Nanobody design against an EthD domain-containing protein

The target is an EthD domain-containing protein from Streptomyces brasiliensis.

Target sequence: MHIGSACELLVIFARAAEGRREEFVSWYDTVHVPEILAAFPELTEAVRYDLSDIQPHSEANPFGELAEGRPFDSVAVYRVHGSAREVWARIRTCELTRSDAFDYSNLGVLFATA

Starting nanobody, numbered sequentially along the chain: QVQLQESGGGLVQAGGSLRLSCAVSGSISSFNVLGWYRQAPGKQREFVASITNTGDTTYRDSVKGRFTISRDNAKNTVYLQMNSLKPEDTAVYYCNADNFGKGSGVRFELYWGQGTQVTVSS

Backbone model:
């Protein structure tokens, strides 16, 4: 991280199509994330995590309903030099390689600022 | 430290063929993914093809059946065979290597060559 530069995060929650987790992760890591990084140079870093099968229960956790339904199985965190909102708008209109292993109906997006 | 050097670009008539090469410093077997991207003036850099360390390939739809990516581990070289070239394939082509792993997440580290110009005339 450069001293003095504004840095935001673009956080993407994603889910594999039913029964296609290995295919999804392979495509996501070998094609999808690299393609995004190549197309959007303001994205200076990316890390993807598998989401744990074990999450806090909903009673005391505002995110509990999301965790219980397991709408996501991966989270990718991109470091943004600039505005996460602006780069997300450009990503949404970009023609990217698609995969049948990705469940496009279950996508979560968050922006975080320093 | 990691250096990628593309070669084989040039001017070719539509319908023609070119073979791009990318020499990679060190062992290419140490990278998870090797690939080719391209960028035309005023456009974003776009994915063309990739090959994993296990040999799985992926292609942009517009090049499927015309382009073939391959690798030669002994020569530390990745290739892009481009057949049936079209004017819309005109771009600077960049070799890419990606080293990532598991553990504390999959961290993506992309390495790029300087690019080689491909120009397809009608």
């Amino acid at each position: 991280m450069h001293i003095g530069s504004a840095c935001e995060l673009l956080v993407i929650f994603a889910r594999a199509a039913e029964g296609r987790r290995e295919e999804f992760v392979s495509w996501y890591d070998t094609v999808h994330v690299p393609e995004i990084l190549a197309a959007f140079p303001e994205l200076t870093e990316a890390v993807r995590y598998d989401l744990s099968d074990i999450q806090p229960h909903s009673e005391a956790n505002p995110f509990g309903e999301l965790a219980e339904g397991r709408p996501f199985d991966s989270v990718a965190v991109y470091r943004v030099h600039g505005s996460a909102r602006e780069v997300w708008a450009r990503i949404r209109t970009c023609e990217l390689t698609r995969s049948d292993a990705f469940d496009y109906s279950n996508l979560g997006v968050l922006f975080a600022t320093a | 430290q990691v250096q990628l050097q593309e070669s084989g670009g040039g001017l070719v008539q539509a319908g023609g063929s070119l073979r791009l090469s990318c020499a990679v410093s060190g062992s290419i077997s140490s990278f998870n993914v090797l690939g080719w991207y391209r960028q035309a003036p005023g456009k974003q850099r776009e994915f063309v093809a990739s090959i994993t360390n296990t040999g799985d390939t992926t292609y942009r739809d517009s090049v499927k059946g015309r382009f073939t990516i391959s690798r030669d581990n002994a020569k530390n070289t990745v290739y892009l065979q481009m057949n049936s070239l079209k004017p819309e394939d005109t771009a600077v082509y960049y070799c890419n290597a990606d080293n990532f792993g598991k553990g504390s997440g999959v961290r993506f580290e992309l390495y790029w060559g300087q690019g080689t110009q491909v120009t397809v005339s009608s």

All structures and binding effects described here come from computation, and none has been measured.

Step 1. Phe100Ile, in the nanobody's CDR3, is predicted to improve binding. The phenylalanine lies against Asp29 on a target helix, whereas the isoleucine rests on neighbouring Thr30. A compact, branched side chain may suit this helix surface better than a flat ring. The gain comes even though binder Phe108 loses a backbone hydrogen bond to target Ala46. The variant becomes the current lead.

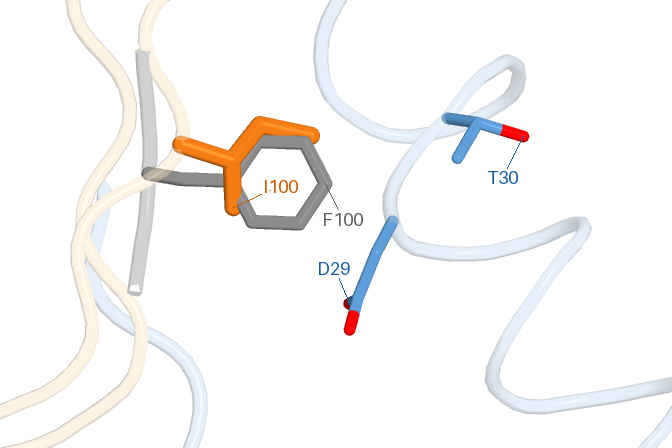
Phe100Ile beside target Asp29 and Thr30, with the old side chain in gray, the new one in orange and target residues in blue. In every panel, a dashed line is a polar contact in that particular model; a bond that most other predictions lack is treated as absent in the text.

Step 2. With Leu110Met, also in CDR3, computed binding goes up. Methionine covers the same helical target residues as leucine, Pro34 and Leu37. Nearby, binder Phe108 now reaches Leu37 too, while framework Tyr37 loses touch with target Glu35. The flexible, unbranched methionine plausibly lets the CDR3 side chains settle more closely around this nonpolar patch. Met110 joins Ile100 in the current lead.

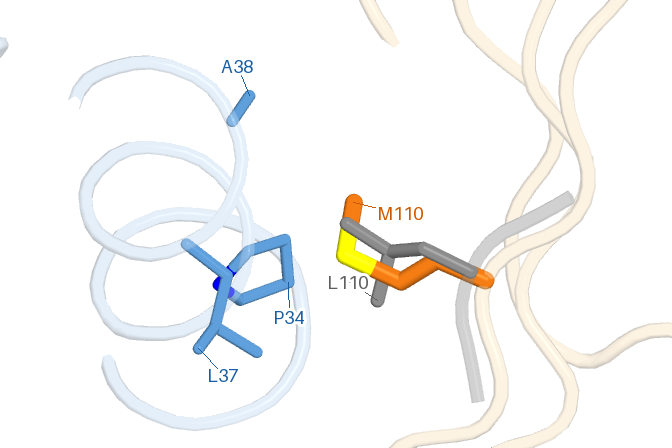
Leu110Met with target Pro34, Leu37 and Ala38.

Step 3. Lys102Arg leaves predicted binding essentially unchanged. The CDR3 lysine has no consistent partner on the target. Arginine forms a salt bridge with target Asp29, but also brings its positive charge near target Arg48, so attraction and repulsion may roughly cancel. The current lead keeps Lys102.

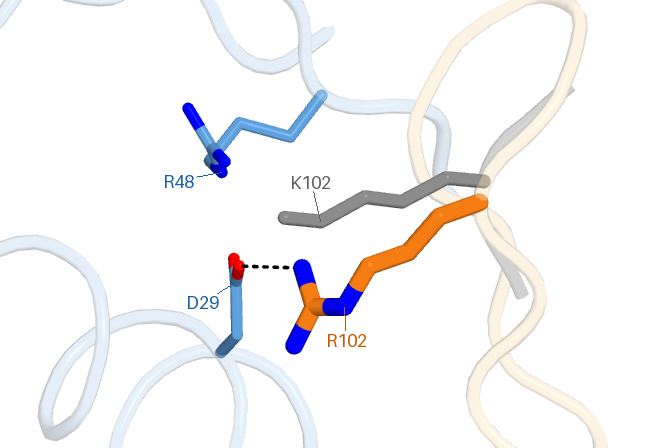
Lys102Arg with target Asp29 and Arg48.

Step 4. Ile28Asp, in CDR1, ranks about level with the current lead. Neither side chain makes a lasting contact with the target, which probably explains why exchanging a hydrophobic group for a charged one matters so little. The mutation is not kept.

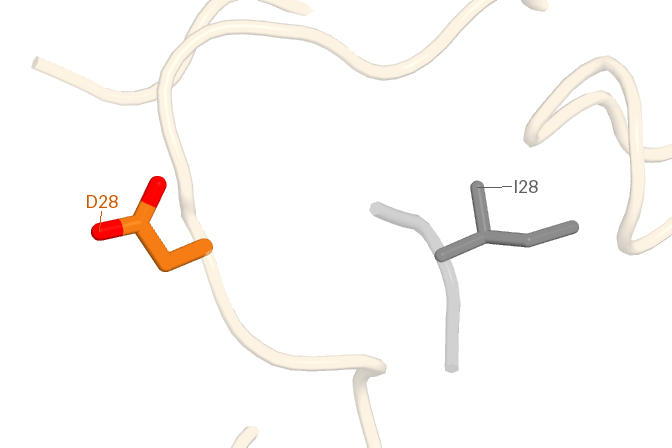
Ile28Asp, with the old binder laid onto the new pose and no target residue near enough to draw.

Step 5. For Thr58Leu+Val106Tyr, predicted binding is much weaker. In CDR2, Leu58 touches target Val31 just as threonine does. In CDR3, Tyr106 retains valine's contact with Arg48 on a target strand, including the hydrogen bond between their backbones. Elsewhere, binder Phe108 regains its backbone bond to target Ala46 but leaves Leu37, and binder Ile100 comes away from target Thr30. These shifts hint that CDR3 sits less well against the helix, but the pair does not show which mutation is responsible. Both are dropped.

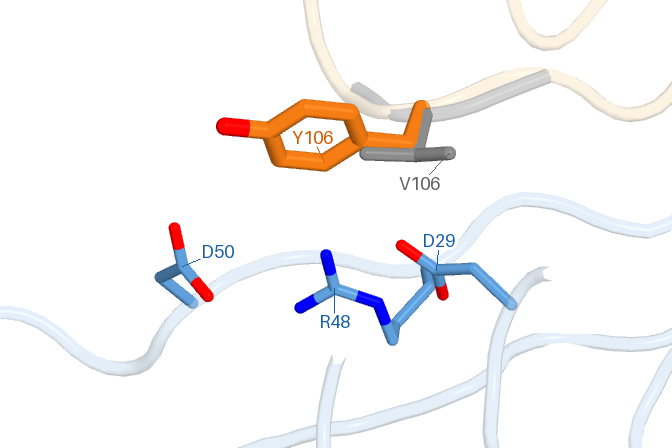
Val106Tyr, one mutation of the pair, with target Asp29, Arg48 and Asp50.

Step 6. Gly105Thr makes no appreciable difference to computed binding. The CDR3 glycine only skims target Val47, Arg48 and Tyr49, while threonine settles against Tyr49. Binder Ser104 adds a backbone hydrogen bond with target Asp50, and framework Phe47 reaches target Thr97, but binder Ile100 loses Thr30. A small side chain seems to fit here, with the new contacts bringing no net benefit. Gly105 stays.

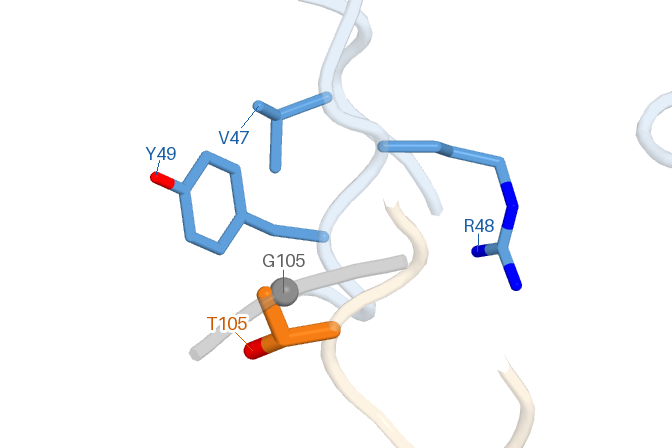
Gly105Thr with target Val47, Arg48 and Tyr49.

Step 7. Thr52Ile+Arg107Lys ranks about the same as the current lead. Isoleucine at CDR2 position 52 preserves the contact with target Thr30, although binder Ile100 loses its own. In CDR3, Lys107 still lies along target Val47 but lacks arginine's salt bridge to Glu45. That bridge may contribute little, or the isoleucine may make up for its loss. Neither mutation is carried forward.

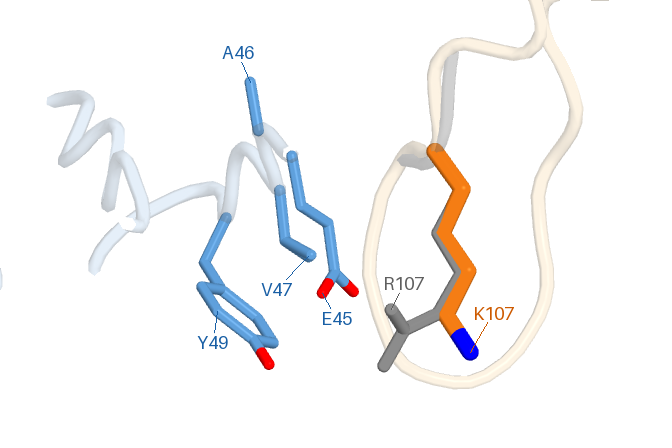
Arg107Lys, one mutation of the pair, with target Glu45, Ala46, Val47 and Tyr49.

Step 8. Phe108Leu is predicted to impair binding severely. The CDR3 phenylalanine spans the target's helix and strand, touching Asp29, Val33, Pro34 and Leu37 on the former and Ala46 on the latter. Leucine holds on to Leu37 alone. Since both side chains are hydrophobic, the loss probably reflects size and shape: leucine cannot fill the space that the ring occupies. The current lead retains Phe108.

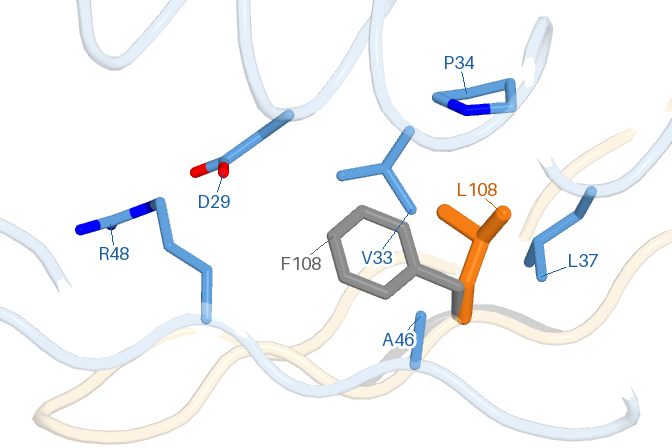
Phe108Leu with target Asp29, Val33, Pro34, Leu37, Ala46 and Arg48.

Step 9. With Asp98Trp, the nanobody is predicted to bind more weakly. The aspartate in CDR3 just grazes target Pro34, whereas tryptophan lies against both Pro34 and Asp29. The added contact does not explain the decline. One possibility is that so large a ring crowds a stretch of helix already covered by binder Phe108. The mutation is set aside.

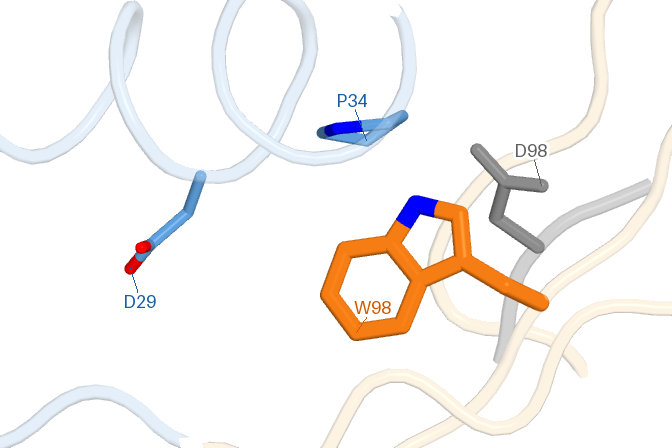
Asp98Trp with target Asp29 and Pro34.

Step 10. Ser50Asp, in CDR2, ranks far lower. The binder's serine sits at the edge of contact with target Thr30 and Val31. With aspartate, the complex cannot be modelled in a reliable arrangement, so no new contacts can be described. A charged group may be costly to shield from water beside this largely nonpolar surface, though that reading is tentative. Ser50 remains in the current lead.

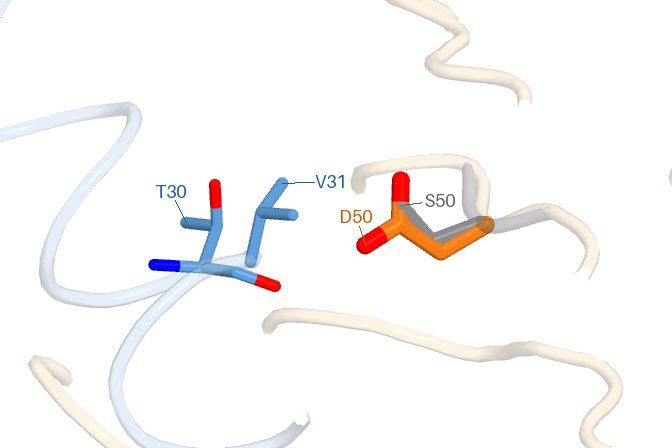
Ser50Asp beside target Thr30 and Val31, with the variant laid onto the earlier design's pose.

Step 11. Computed binding holds steady with Thr58Phe. Where the CDR2 threonine touches only target Val31, the ring extends to Trp27 and Thr30 as well. Meanwhile binder Ile100 loses Thr30, so coverage may be redistributed more than improved. The position has room for a large hydrophobic group, which makes bulk at 58 alone an unlikely explanation for step 5. Thr58 is retained.

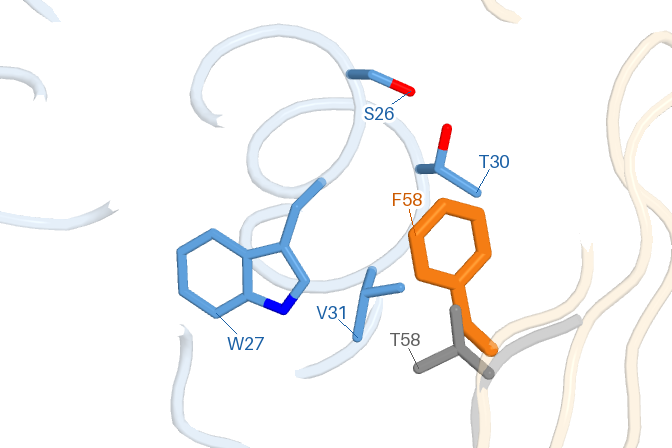
Thr58Phe with target Ser26, Trp27, Thr30 and Val31.

Step 12. Val106Glu sends computed binding sharply down. Valine lies against target Arg48 and pairs with its backbone. Glutamate loses that hydrogen bond and only brushes Ala46, Val47 and Arg48, forming no salt bridge despite the opposite charge on the arginine. Binder Ser104 picks up contacts with target Tyr49 and Asp50, including a hydrogen bond to the Asp50 backbone, but these do not compensate. Glutamate probably supports the pairing with the target strand poorly, and it is discarded.

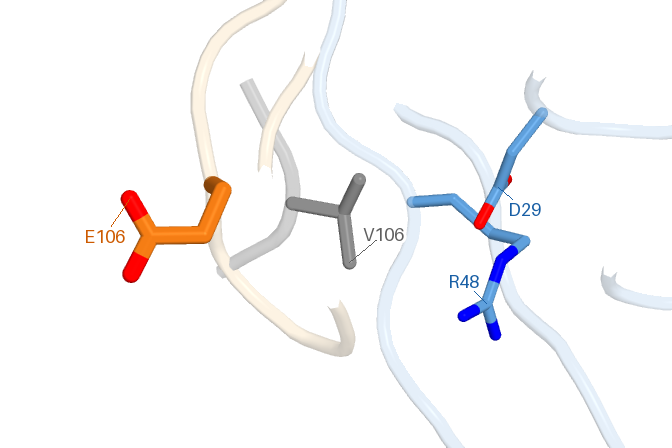
Val106Glu with target Asp29 and Arg48.

Step 13. Predicted binding is weaker with Ser104Leu. Both side chains at this CDR3 position make only glancing contact with target Val47 and Tyr49, so the contacts offer no explanation. Leucine may leave hydrophobic surface exposed, or suit the loop's turn less well than serine. The current lead keeps Ser104.

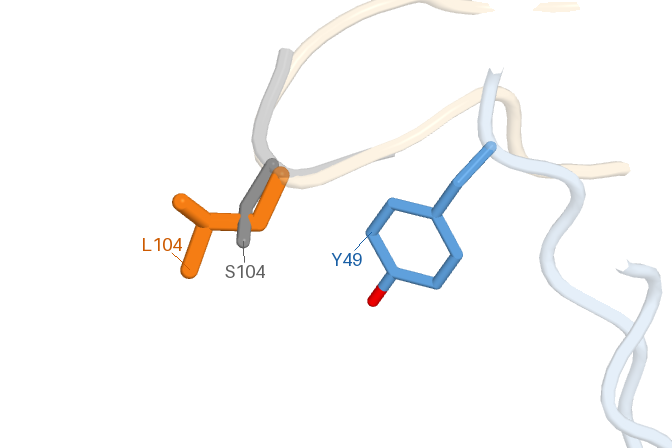
Ser104Leu with target Tyr49.

Step 14. Gly105Tyr ranks lower than the current lead. Tyrosine turns glycine's faint contacts with target Val47 and Tyr49 into firm ones. The backbone of binder Gly103 gains a hydrogen bond to target Arg48, and Ser104 meets target Asp50 and pairs with its backbone. However, binder Val106 no longer rests against Arg48. Threonine is tolerated here in step 6 and leaves that contact intact, which suggests that the larger ring displaces the loop. The mutation is not adopted.

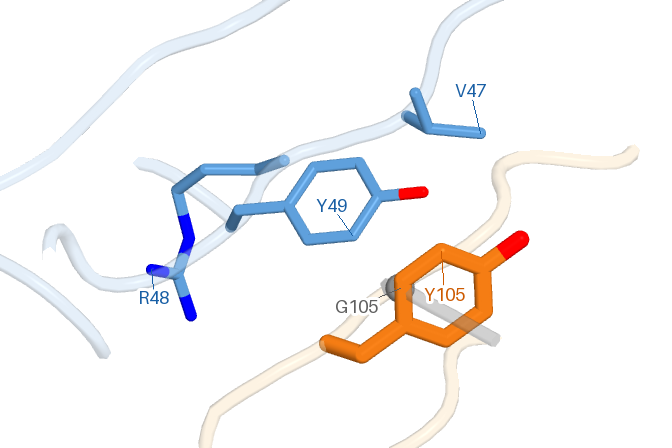
Gly105Tyr with target Val47, Arg48 and Tyr49.

Step 15. Asp98Leu+Phe108Tyr is predicted to bind more tightly. Leu98 makes a full nonpolar contact with target Pro34, which aspartate scarcely reaches, and does so with less bulk than the tryptophan of step 9. Tyr108 preserves all the contacts of the phenylalanine, extends to target Arg48 and hydrogen-bonds to target Asp29. Both changes are chemically sensible, but neither is tested alone, so the credit belongs to the pair. Both enter the current lead, alongside Ile100 and Met110.

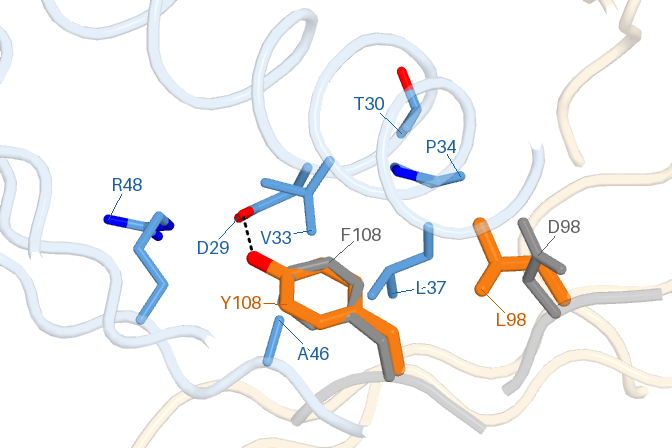
Asp98Leu+Phe108Tyr with target Asp29, Thr30, Val33, Pro34, Leu37, Ala46 and Arg48.

Step 16. Computed binding goes down with Tyr108Lys. Lysine forms a salt bridge with target Asp29 and still touches Val33, but it gives up Pro34, Leu37, Ala46 and Arg48. Framework Gln44 gains a little contact with target Ala39. Together with the leucine of step 8, this suggests that position 108 depends on the breadth of an aromatic ring, which a charge pair does not replace. Tyr108 stays.

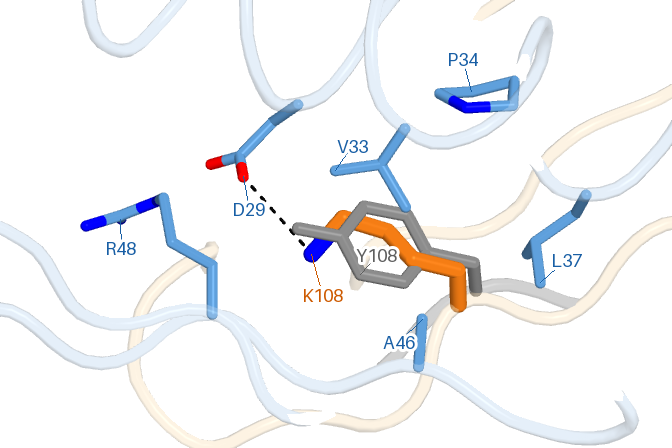
Tyr108Lys with target Asp29, Val33, Pro34, Leu37, Ala46 and Arg48.

Step 17. Val106Tyr, this time alone, has no clear effect on predicted binding. Tyrosine maintains the backbone pairing and side-chain contact with target Arg48 and adds a hydrogen bond to target Asp50. Binder Tyr108 gains a hydrogen bond to Arg48 but slips off Pro34. Unlike glutamate, then, tyrosine preserves the attachment to the strand. The large drop in step 5 may stem from Leu58, from the combination or from the earlier residues at 98 and 108. Val106 is kept.

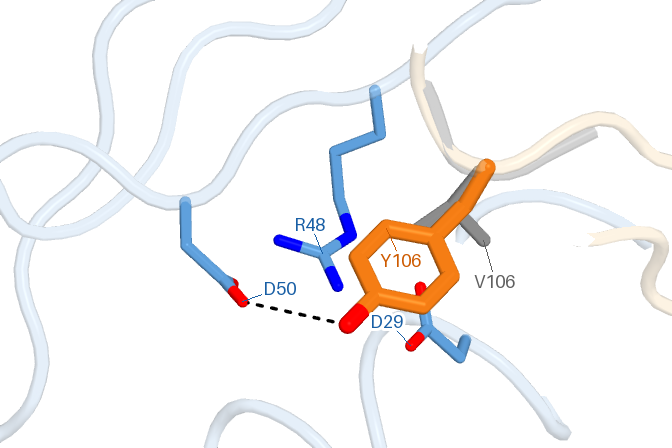
Val106Tyr with target Asp29, Arg48 and Asp50.

Step 18. Ser50Asp, now made in the current lead, is predicted to impair binding greatly. The serine lightly touches target Val31, but aspartate finds no stable partner and the nanobody changes position. Binder Val33 leaves target Thr30, Gln44 leaves target Phe40, and Phe47 leaves target Glu35. Binder Tyr108 gains hydrogen bonds to the backbones of target Asp29 and Ala46, while binder Glu109 ends up near the equally negative target Glu45. As in step 10, the likely cause is a charge that the helix face cannot accommodate. The mutation is rejected.

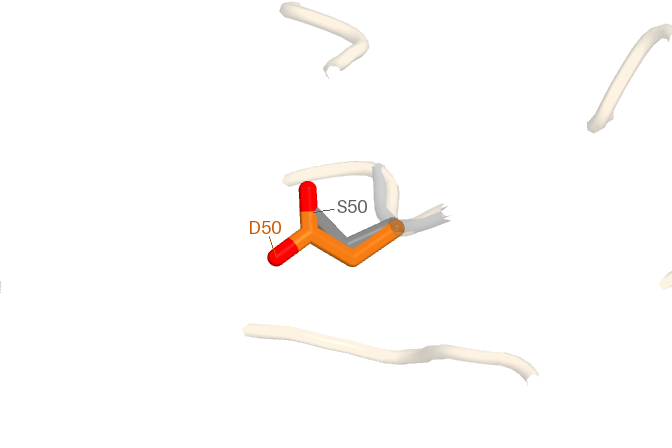
Ser50Asp, with the old binder laid onto the new pose and no target residue near enough to draw.

The best design overall is the one from step 15, carrying Asp98Leu+Phe100Ile+Phe108Tyr+Leu110Met, all in CDR3. It ranks far higher than the starting nanobody, and its interface is predicted with confidence.

Final sequence: QVQLQESGGGLVQAGGSLRLSCAVSGSISSFNVLGWYRQAPGKQREFVASITNTGDTTYRDSVKGRFTISRDNAKNTVYLQMNSLKPEDTAVYYCNALNIGKGSGVRYEMYWGQGTQVTVSS

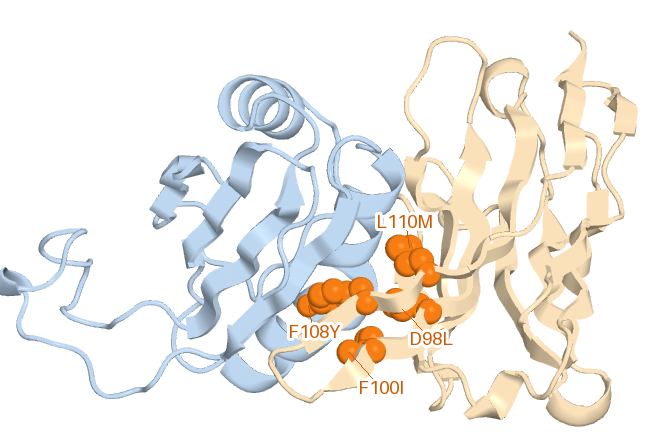
The final complex, with the target in pale blue, the binder in pale orange and the side chains that differ from the start as orange spheres.

For this target, the predictions favor a binder that covers the helical surface from Asp29 to Ala39 and pairs with the strand beside it. Binder position 108 links the two and does best with an aromatic ring, with tyrosine also offering a hydrogen bond to target Asp29. Around it, the best design uses medium-sized nonpolar side chains: Leu98 on target Pro34, Ile100 on Asp29 and Thr30, and Met110 on Pro34 and Leu37. Position 106 needs a residue that maintains the backbone pairing with target Arg48, as valine and tyrosine can. Binder Arg107 lies along target Val47 and forms a salt bridge with Glu45, though that bridge may be dispensable.

The rest of the modelled interface comes from outside CDR3. Binder Val33 and Thr58 meet target Thr30 and Val31, respectively. In the framework, Phe47 covers target Val31 and Glu35, Tyr37 and Trp112 flank target Ala38, Gln44 engages target Ala39 and Phe40, and Arg60 forms a salt bridge with target Glu95. These framework positions are never mutated, so their preferences remain open.

The predictions argue against aspartate at binder position 50, glutamate at 106, leucine or lysine at 108, tryptophan at 98, leucine at 104 and tyrosine at 105, and against combining Leu58 with Tyr106. Extra salt bridges and peripheral contacts bring no computed gain by themselves. They favor keeping Ser50, Ser104 and Gly105 small, and preserving both the close fit on the helix and the backbone pairing with the strand.